Design review of a minibinder against a DUF493 domain-containing protein

The target was a DUF493 domain-containing protein from the FCB group of bacteria. Its site was a face of beta strands, bordered by loops, that mixed hydrophobic and charged side chains.

Target sequence: MQLDPNSTKDFFMIEGPSEIEYPCLWNFKIIGREEEHMRRAIAKIVGNSDYTLTFSNQSRHGKYRSLNLDMVVLDESHRLNIYEALRHHRSIQIVL

Starting binder, a helical design of 76 residues: RSSFEDELERLIEFLEIAQEMKDKELIREGIERVEQIIKGVEDPRDEEYYKAFKKLLGRFEALLEKIEEEEEEEEE

Predicted structure:
Amino acid sequence: MQLDPNSTKDFFMIEGPSEIEYPCLWNFKIIGREEEHMRRAIAKIVGNSDYTLTFSNQSRHGKYRSLNLDMVVLDESHRLNIYEALRHHRSIQIVL
Amino acid sequence: RSSFEDELERLIEFLEIAQEMKDKELIREGIERVEQIIKGVEDPRDEEYYKAFKKLLGRFEALLEKIEEEEEEEEE
């Protein structure tokens, strides 16, 4: 779930009934224009943590592609820190 | 006000990406985002932004419906 600091309505949807048990395997969907640049950005952001990065989909004209980042997240802070770093990287257009 | 202009530019790009990818998850997120922004447009001076966001919401919704129709036809 993506948090928007300027919207309080998003906030009360975070606390669904299920409790996430950490550490756990998490999937981030990452969209960008240049796969090699995206892979380098992700490697730098994830650092020494083990992860799997697999191609998922490409737009019809090849302008955009999506990668699945699967990694173990240790707690909520770790998950959100990775998310924010990905979201703000110039090589990454969208993170889900 | 300049915040609305920035949000509109971001959402137009987001729609372009979602359309190119034909990705329903992206489209649904775009819909939620636009709906939240529309609720925050309260100043009469921002009426043109409100209309622009309403039009953009319609584009996201139409794209989602088109993709869902195409998937149903392919499954038959």
């Amino acid at each position: 779930m993506q948090l928007d600091p300027n919207s309080t309505k998003d906030f009360f949807m975070i606390e669904g009934p299920s409790e996430i048990e950490y550490p756990c395997l998490w999937n981030f969907k990452i969209i960008g224009r240049e796969e090699e640049h995206m892979r380098r950005a992700i490697a730098k952001i994830v650092g020494n943590s083990d992860y799997t990065l697999t191609f998922s989909n490409q737009s019809r004209h090849g302008k955009y592609r999506s990668l699945n980042l699967d990694m173990v997240v240790l707690d909520e802070s770790h998950r959100l820190n990775i998310y924010e770093a990905l979201r703000h990287h110039r090589s990454i257009q969208i993170v889900l | 006000r300049s915040s609305f202009e920035d949000e509109l530019e971001r959402l137009i790009e987001f729609l372009e990406i979602a359309q190119e990818m034909k990705d329903k998850e992206l489209i649904r997120e775009g819909i939620e985002r636009v709906e939240q922004i529309i609720k925050g447009v309260e100043d009469p001076r921002d009426e043109e932004y409100y209309k622009a966001f309403k039009k953009l919401l319609g584009r996201f919704e139409a794209l989602l419906e088109k993709i869902e129709e195409e998937e149903e036809e392919e499954e038959e």

At the start, the binder's Phe14, Ile17 and Met21 in helix 1 and Leu26 in helix 2 covered a patch that included the target's Ile31, Tyr64, Ile94 and Leu96. The binder's Asp23 and Glu25 formed salt bridges with target Lys29.

All structures and outcomes here were computed, and none was confirmed by experiment. Each round made substitutions in the best binder so far, called the parent, and was judged against it.

Round 1. Introduced into helix 1 of this binder, Met21 to Leu was a neutral change for predicted binding. Methionine had lain against the target's Asn57, Gln58, Ser59, Tyr64 and Arg65. Leucine kept most of these, traded Arg65 for Ile31 and added a backbone hydrogen bond to Asn57. Either hydrophobic side chain seemed to serve at this stage, and the parent was kept.

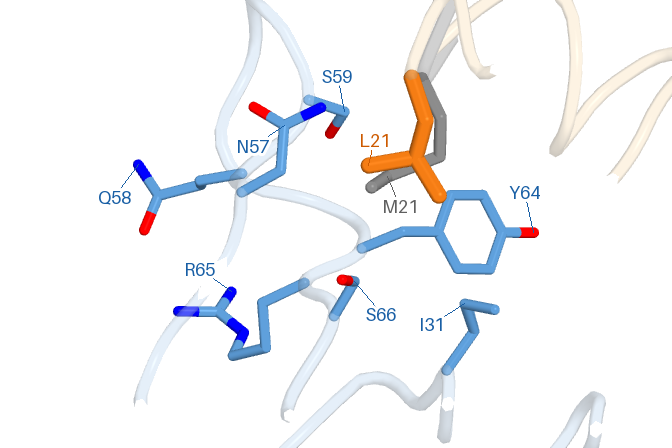
Met21 to Leu near target Ile31, Asn57 and Tyr64, with the old side chain gray, the new one orange and target residues blue. These views use one predicted model apiece and draw its polar contacts as dashes; the discussion ignores those that don't recur across predictions.

Round 2. Glu20 to Met, in helix 1 — predicted call: worse. Glutamate had hydrogen-bonded to target His61 and rested on Tyr64, whereas the variant could not be placed reliably on the target. Losing the hydrogen bond may have mattered in this parent, but there were no dependable new contacts to confirm it. Glu20 stayed.

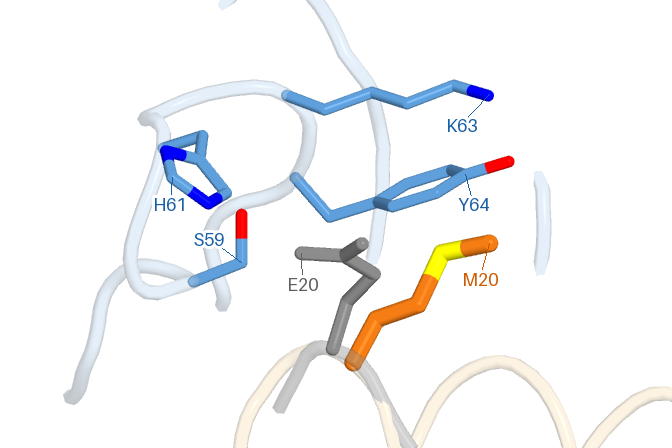
Glu20 to Met beside target His61 and Tyr64.

Round 3. Asp23 to His, Arg33 to His and Gln36 to Asn, compared with the parent, were predicted to reduce affinity. The binding geometry became uncertain, and the set was dropped. Asp23, in the loop between helices 1 and 2, had paired with target Lys29, while the two helix 2 residues had no steady contact. The missing negative charge was a plausible cause, though it was not tested alone.

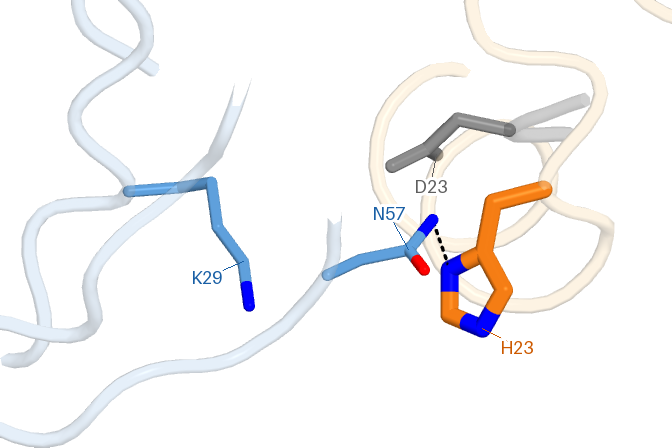
Asp23 to His beside target Lys29 and Asn57.

Round 4. Introduced together, Glu13 to Thr, Glu20 to His and Gln36 to Thr were a predicted setback for binding. No trustworthy complex emerged. The substitutions removed helix 1 glutamates that had formed a salt bridge with the target's Arg33 and a hydrogen bond with its His61. Threonine also tends to suit helices poorly. These effects could not be separated, and the parent stood.

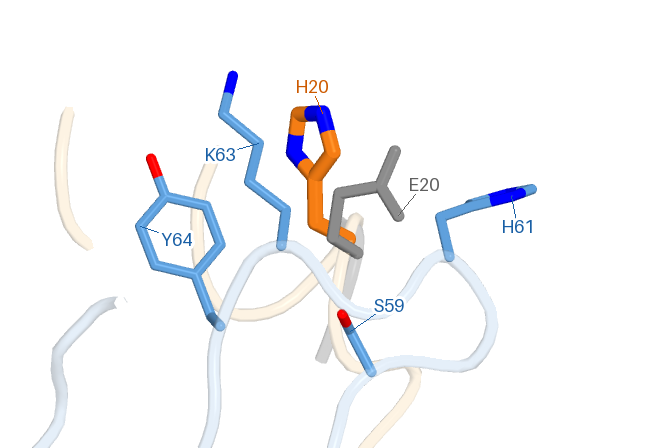
Glu20 to His near target His61 and Tyr64.

Round 5. Glu7 to Ala, Gly30 to Met and Gly40 to Arg — predicted call: better. None of the old residues had steadily touched the target. Now Ala7 in helix 1 and Arg40 in helix 2 met target Phe11, while Met30 in helix 2 lay against Phe12 and Leu96. The binder shifted, its Ser3 and Phe4 also reached Phe11, and its Arg10 paired with target Asp10.

Burying the target's aromatic loop probably helped, as might replacing flexible glycines within a helix. No single substitution could take the credit, and all three entered the parent.

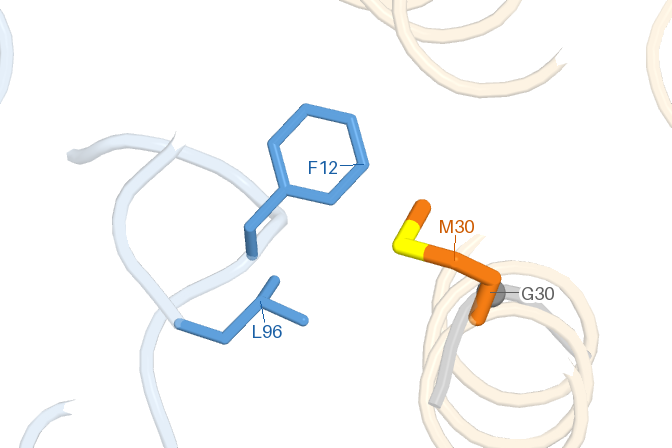
Gly30 to Met near target Phe12 and Leu96, with the old binder laid onto the new pose.

Round 6. Glu29 to Lys in helix 2, compared with the parent, was predicted to enhance affinity. Glutamate had only leaned on target Leu96. Lysine kept that contact, hydrogen-bonded to Asn27 and lay alongside the target's own Lys29. Its long chain could pack while its amine donated a hydrogen bond, which glutamate's carboxylate could not do. The binder's Asp23, Leu26 and Arg33 also gained contacts, and the lysine was carried forward.

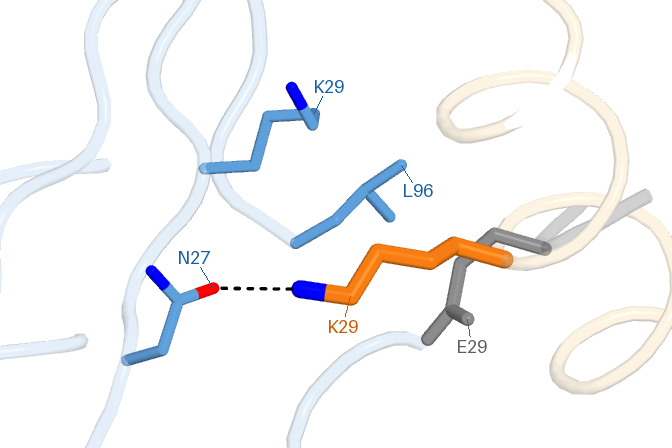
Binder Glu29 to Lys among target Asn27, Lys29 and Leu96.

Round 7. Introduced into this binder, Asp23 to Tyr and Leu26 to His were a large setback for predicted binding. Asp23 had hydrogen-bonded to target Asn57, and Leu26 had sat on target Lys29 and Ile31. The variant had no credible docked position. Either ring might have crowded the strands where the binder's loop entered helix 2, and neither was kept.

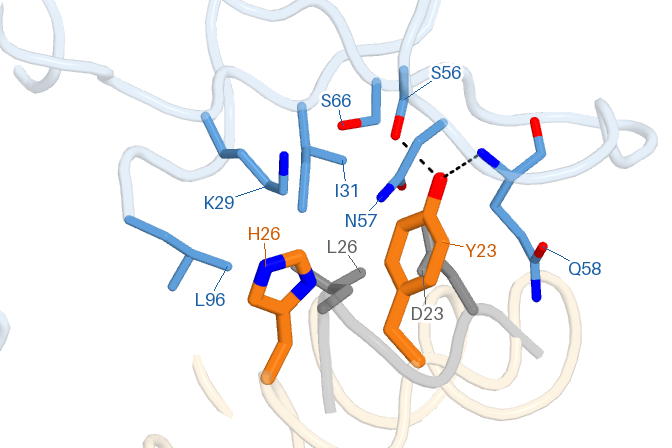
Asp23 to Tyr and Leu26 to His near target Lys29, Ile31 and Asn57.

Round 8. Ile17 to Leu and Arg33 to Phe — predicted call: far worse. Ile17 in helix 1 had contacted target Tyr64 and Ile94. The binder's Arg33 had hydrogen-bonded to the backbone of target Phe12 and lain along Phe12, Ile14 and Leu96. Altered branching at 17 or a rigid ring at 33 could have spoiled the fit, but the complex was too uncertain to show which. Both were discarded.

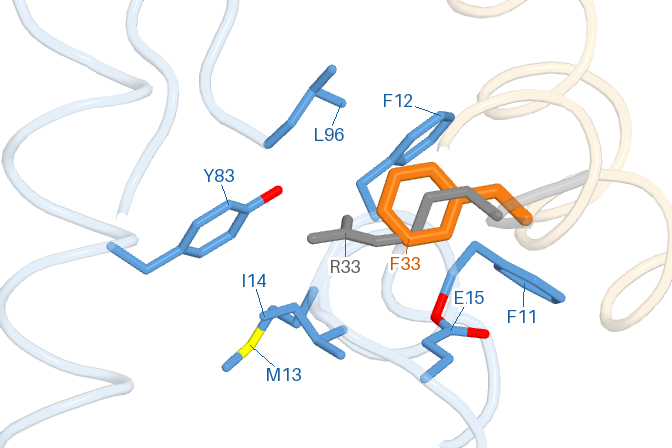
Binder Arg33 to Phe near target Phe12, Ile14 and Leu96.

Round 9. Phe14 to Gly, Arg33 to Val and Glu47 to Lys, compared with the parent, were predicted to reduce affinity. Phe14 in helix 1 had covered target Phe12, Ile94 and Leu96, whereas glycine only grazed Ile94. Val33 still met Phe12 and Ile14 but lacked the backbone hydrogen bond. Position 47, in helix 3, made no lasting contact in either form. Stripping the ring from the hydrophobic center seemed the likeliest cost, and the parent was retained.

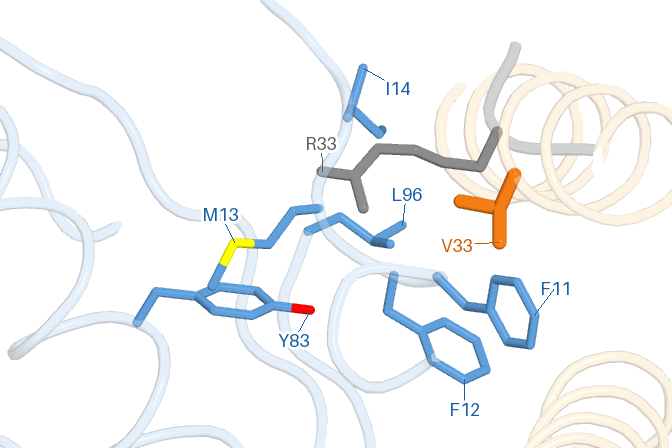
Binder Arg33 to Val near target Phe12, Ile14 and Leu96.

Round 10. Introduced alone into the binder, Arg33 to Glu was a predicted setback for binding. Glutamate held none of arginine's contacts with target Phe12, Ile14 and Leu96, and the binder's Lys29 also lost its hydrogen bond to target Asn27. A carboxylate was probably a poor match for this largely nonpolar surface, so arginine remained.

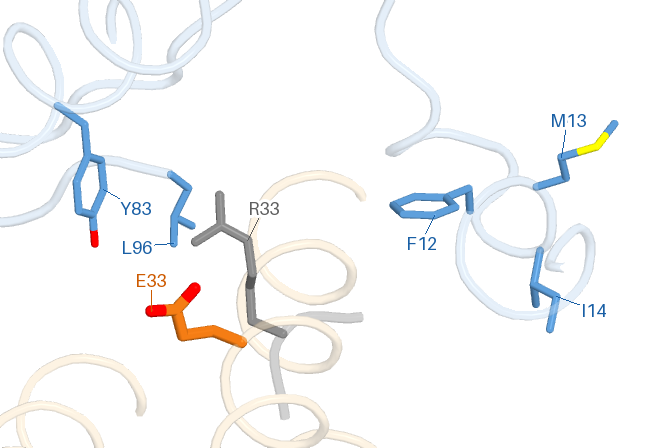
Binder Arg33 to Glu near target Phe12, Ile14 and Leu96.

Round 11. Met21 to Leu, on the current parent — predicted call: better. Leucine gave up target Ser59 and reached Ile31, keeping Asn57, Gln58, Tyr64 and Arg65. The adjoining binder loop adjusted: Lys22 formed a backbone hydrogen bond to Asn57, and Asp23 exchanged its hydrogen bond to Asn57 for one to Ser56 and settled against target Lys29. The binder's Arg33 lost Leu96, and its Arg40 lost a salt bridge to target Glu15.

Leu21 was adopted. Since the same substitution had been neutral in round 1, its value apparently depended on the intervening changes.

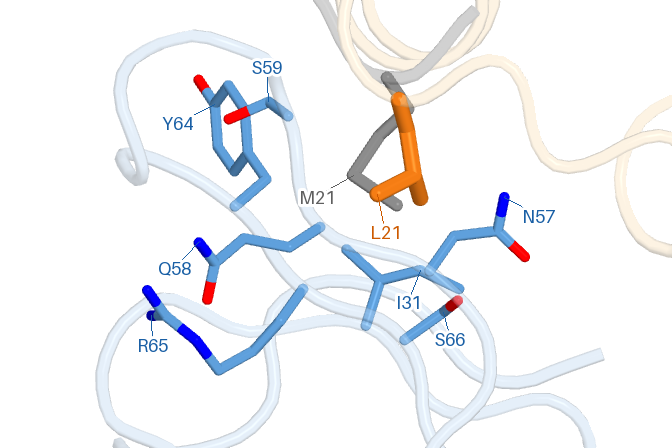
Met21 to Leu among target Ile31, Asn57, Gln58 and Tyr64.

Round 12. Arg10 to Asn, Glu20 to Ala and Leu21 to Phe, compared with the parent, were predicted to reduce affinity sharply. The variant found no reliable position and was set aside. Arg10 had paired with target Asp10 and touched Phe12, though it sat near the like charge of Arg87, and Glu20 had rested on Tyr64. Phenylalanine may have overfilled leucine's space between target Ile31 and Tyr64, but the cause was not isolated.

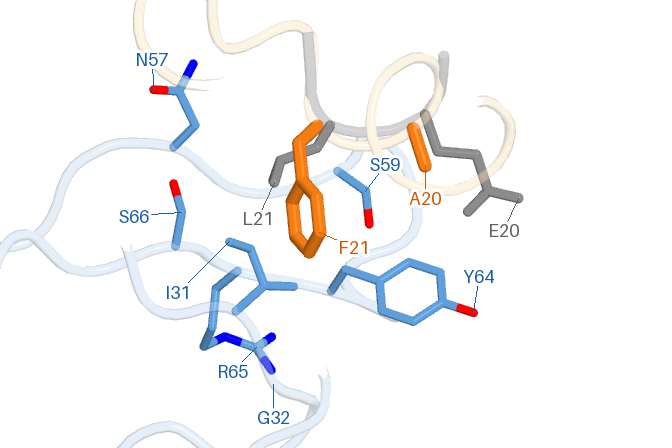
Leu21 to Phe and Glu20 to Ala near target Ile31, Asn57 and Tyr64, with the variant laid onto the earlier design's pose.

Round 13. Introduced together, Glu20 to Leu and Leu26 to Ala were a predicted improvement for binding, and both were carried forward. Leu20 lay on target Tyr64, as glutamate had. Leu26 had touched target Lys29, Ile31 and Leu96, but alanine touched only Lys29. The binder's Phe14 left Phe12 and took over Ile31 and Leu96, while its Gln36 reached target Ile14. The smaller side chain may have made room for Phe14 to seat on the strands.

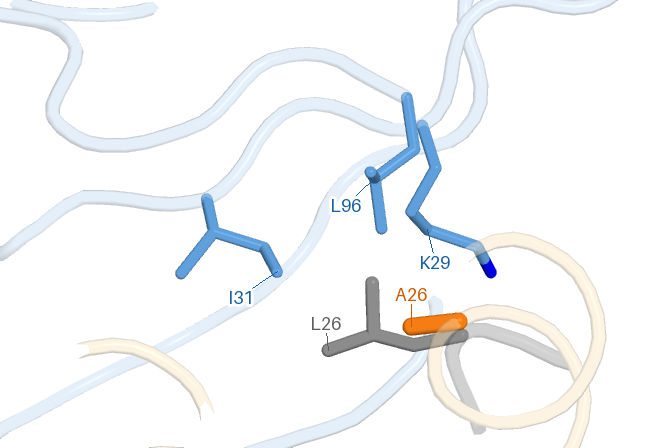
Leu26 to Ala beside target Lys29, Ile31 and Leu96.

Round 14. Leu20 to Glu — predicted call: no difference. Both residues rested on target Tyr64, and Leu20 was kept. Because this reversal left Ala26 in place, it pointed to alanine as the main source of the previous gain. The contacts did not explain why position 20 accepted leucine here when methionine had fared worse in the starting binder.

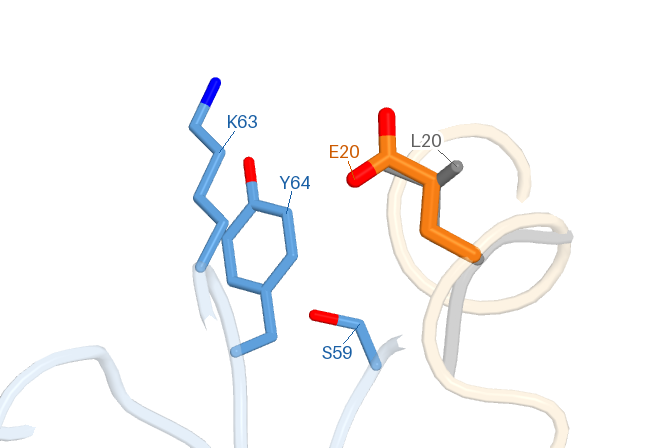
Leu20 to Glu beside target Ser59, Lys63 and Tyr64.

Round 15. Leu21 to Met and Asp23 to Tyr, compared with the parent, were predicted to reduce affinity greatly. No convincing complex formed, and the parent stood. Leu21 had bridged target Ile31 and Tyr64, while Asp23 had a salt bridge to target Lys29 and hydrogen bonds to Ser56 and Ser66. Methionine had been workable in earlier parents, so suspicion fell mainly on tyrosine, which was bulky and lacked the charge for that polar cluster.

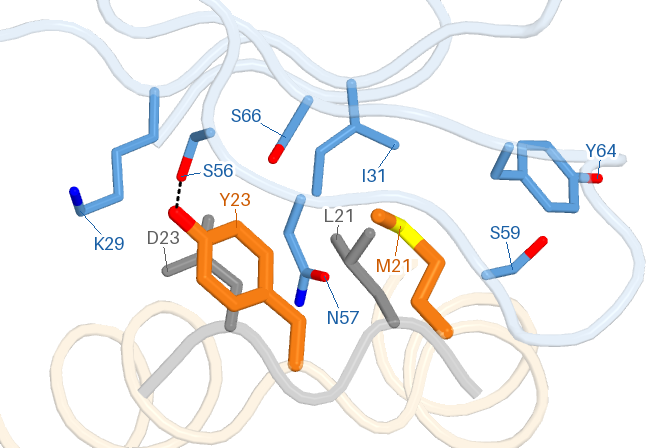
Leu21 to Met and Asp23 to Tyr near target Lys29, Ile31, Ser56 and Ser66.

Round 16. Introduced alone into the binder, Arg33 to Val was a neutral change for predicted binding. Valine lost the hydrogen bond to the backbone of target Phe12 but preserved the packing on Phe12 and Ile14. With glutamate's result, this suggested that nonpolar contact mattered more here than the bond or a positive charge. It also strengthened the case against Gly14 in round 9. Arg33 stayed.

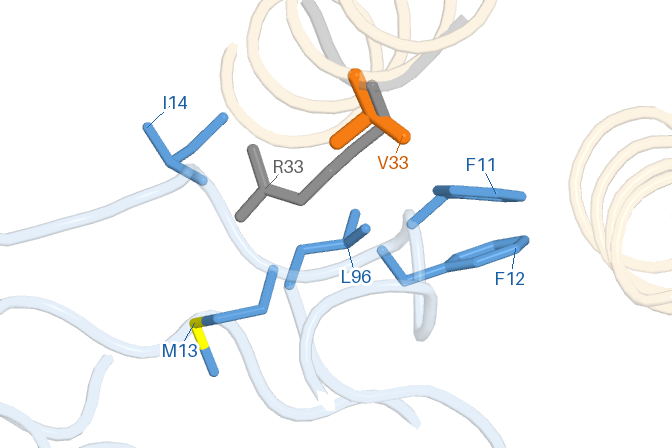
Binder Arg33 to Val beside target Phe12 and Ile14.

Round 17. Ala26 to Tyr and Gln36 to Phe, both in helix 2 — predicted call: far worse. Tyrosine spread beyond target Lys29 onto Ile31, Ile94 and Leu96, while the binder's Phe14 lost Ile31 and Leu96 and returned to Phe12. Phe36 only brushed target Phe11, where glutamine had packed on Ile14. This largely reversed the rearrangement of round 13, suggesting that bulk at 26 displaced Phe14, although Phe36 may have contributed. Neither was kept.

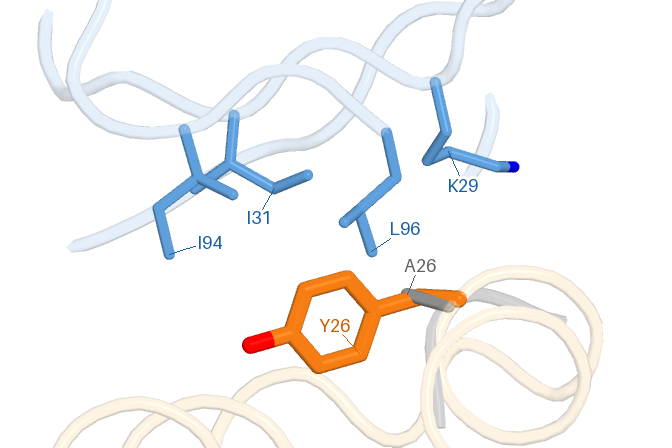
Ala26 to Tyr against target Lys29, Ile31, Ile94 and Leu96.

The best design overall was the parent from round 13, which had a confidently modelled interface and was predicted to bind far better than the start. It carried Glu7 to Ala, Glu20 to Leu, Met21 to Leu, Leu26 to Ala, Glu29 to Lys, Gly30 to Met and Gly40 to Arg.

Final sequence: RSSFEDALERLIEFLEIAQLLKDKEAIRKMIERVEQIIKRVEDPRDEEYYKAFKKLLGRFEALLEKIEEEEEEEEE

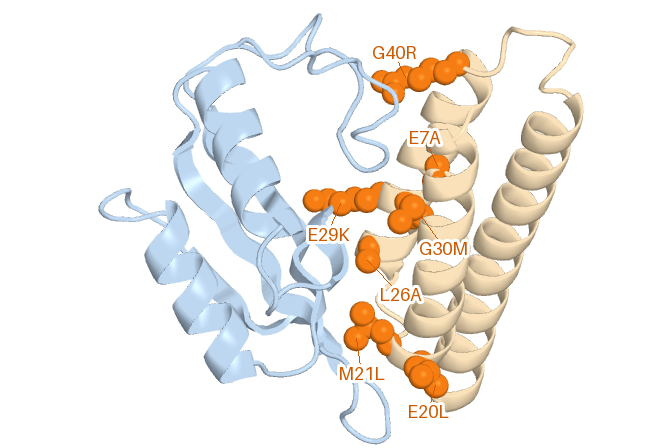
The whole final complex, with the target pale blue, the binder pale orange and the side chains that differ from the start as orange spheres.

The predictions favored a hydrophobic center of binder Phe14, Ile17 and Leu21 over target Ile31, Tyr64, Ile94 and Leu96, with a small residue at binder position 26 to leave it room. Around it, they favored binder Asp23 facing target Lys29, Ser56 and Ser66, and binder Lys29 reaching target Asn27 and Leu96. The target's Phe11, Phe12 and Ile14 were best met with nonpolar surface, supplied by binder Ala7, Met30, Ile37 and the long chain of Arg33. Binder position 33 also accepted valine, and position 20 accepted glutamate or leucine.

The clearest substitutions to avoid in the binder were glutamate at 33 and, at least in the starting design, methionine at 20. Rings at 21, 23, 26 or 33 and glycine at 14 also accompanied weaker predicted binding, though always alongside other changes.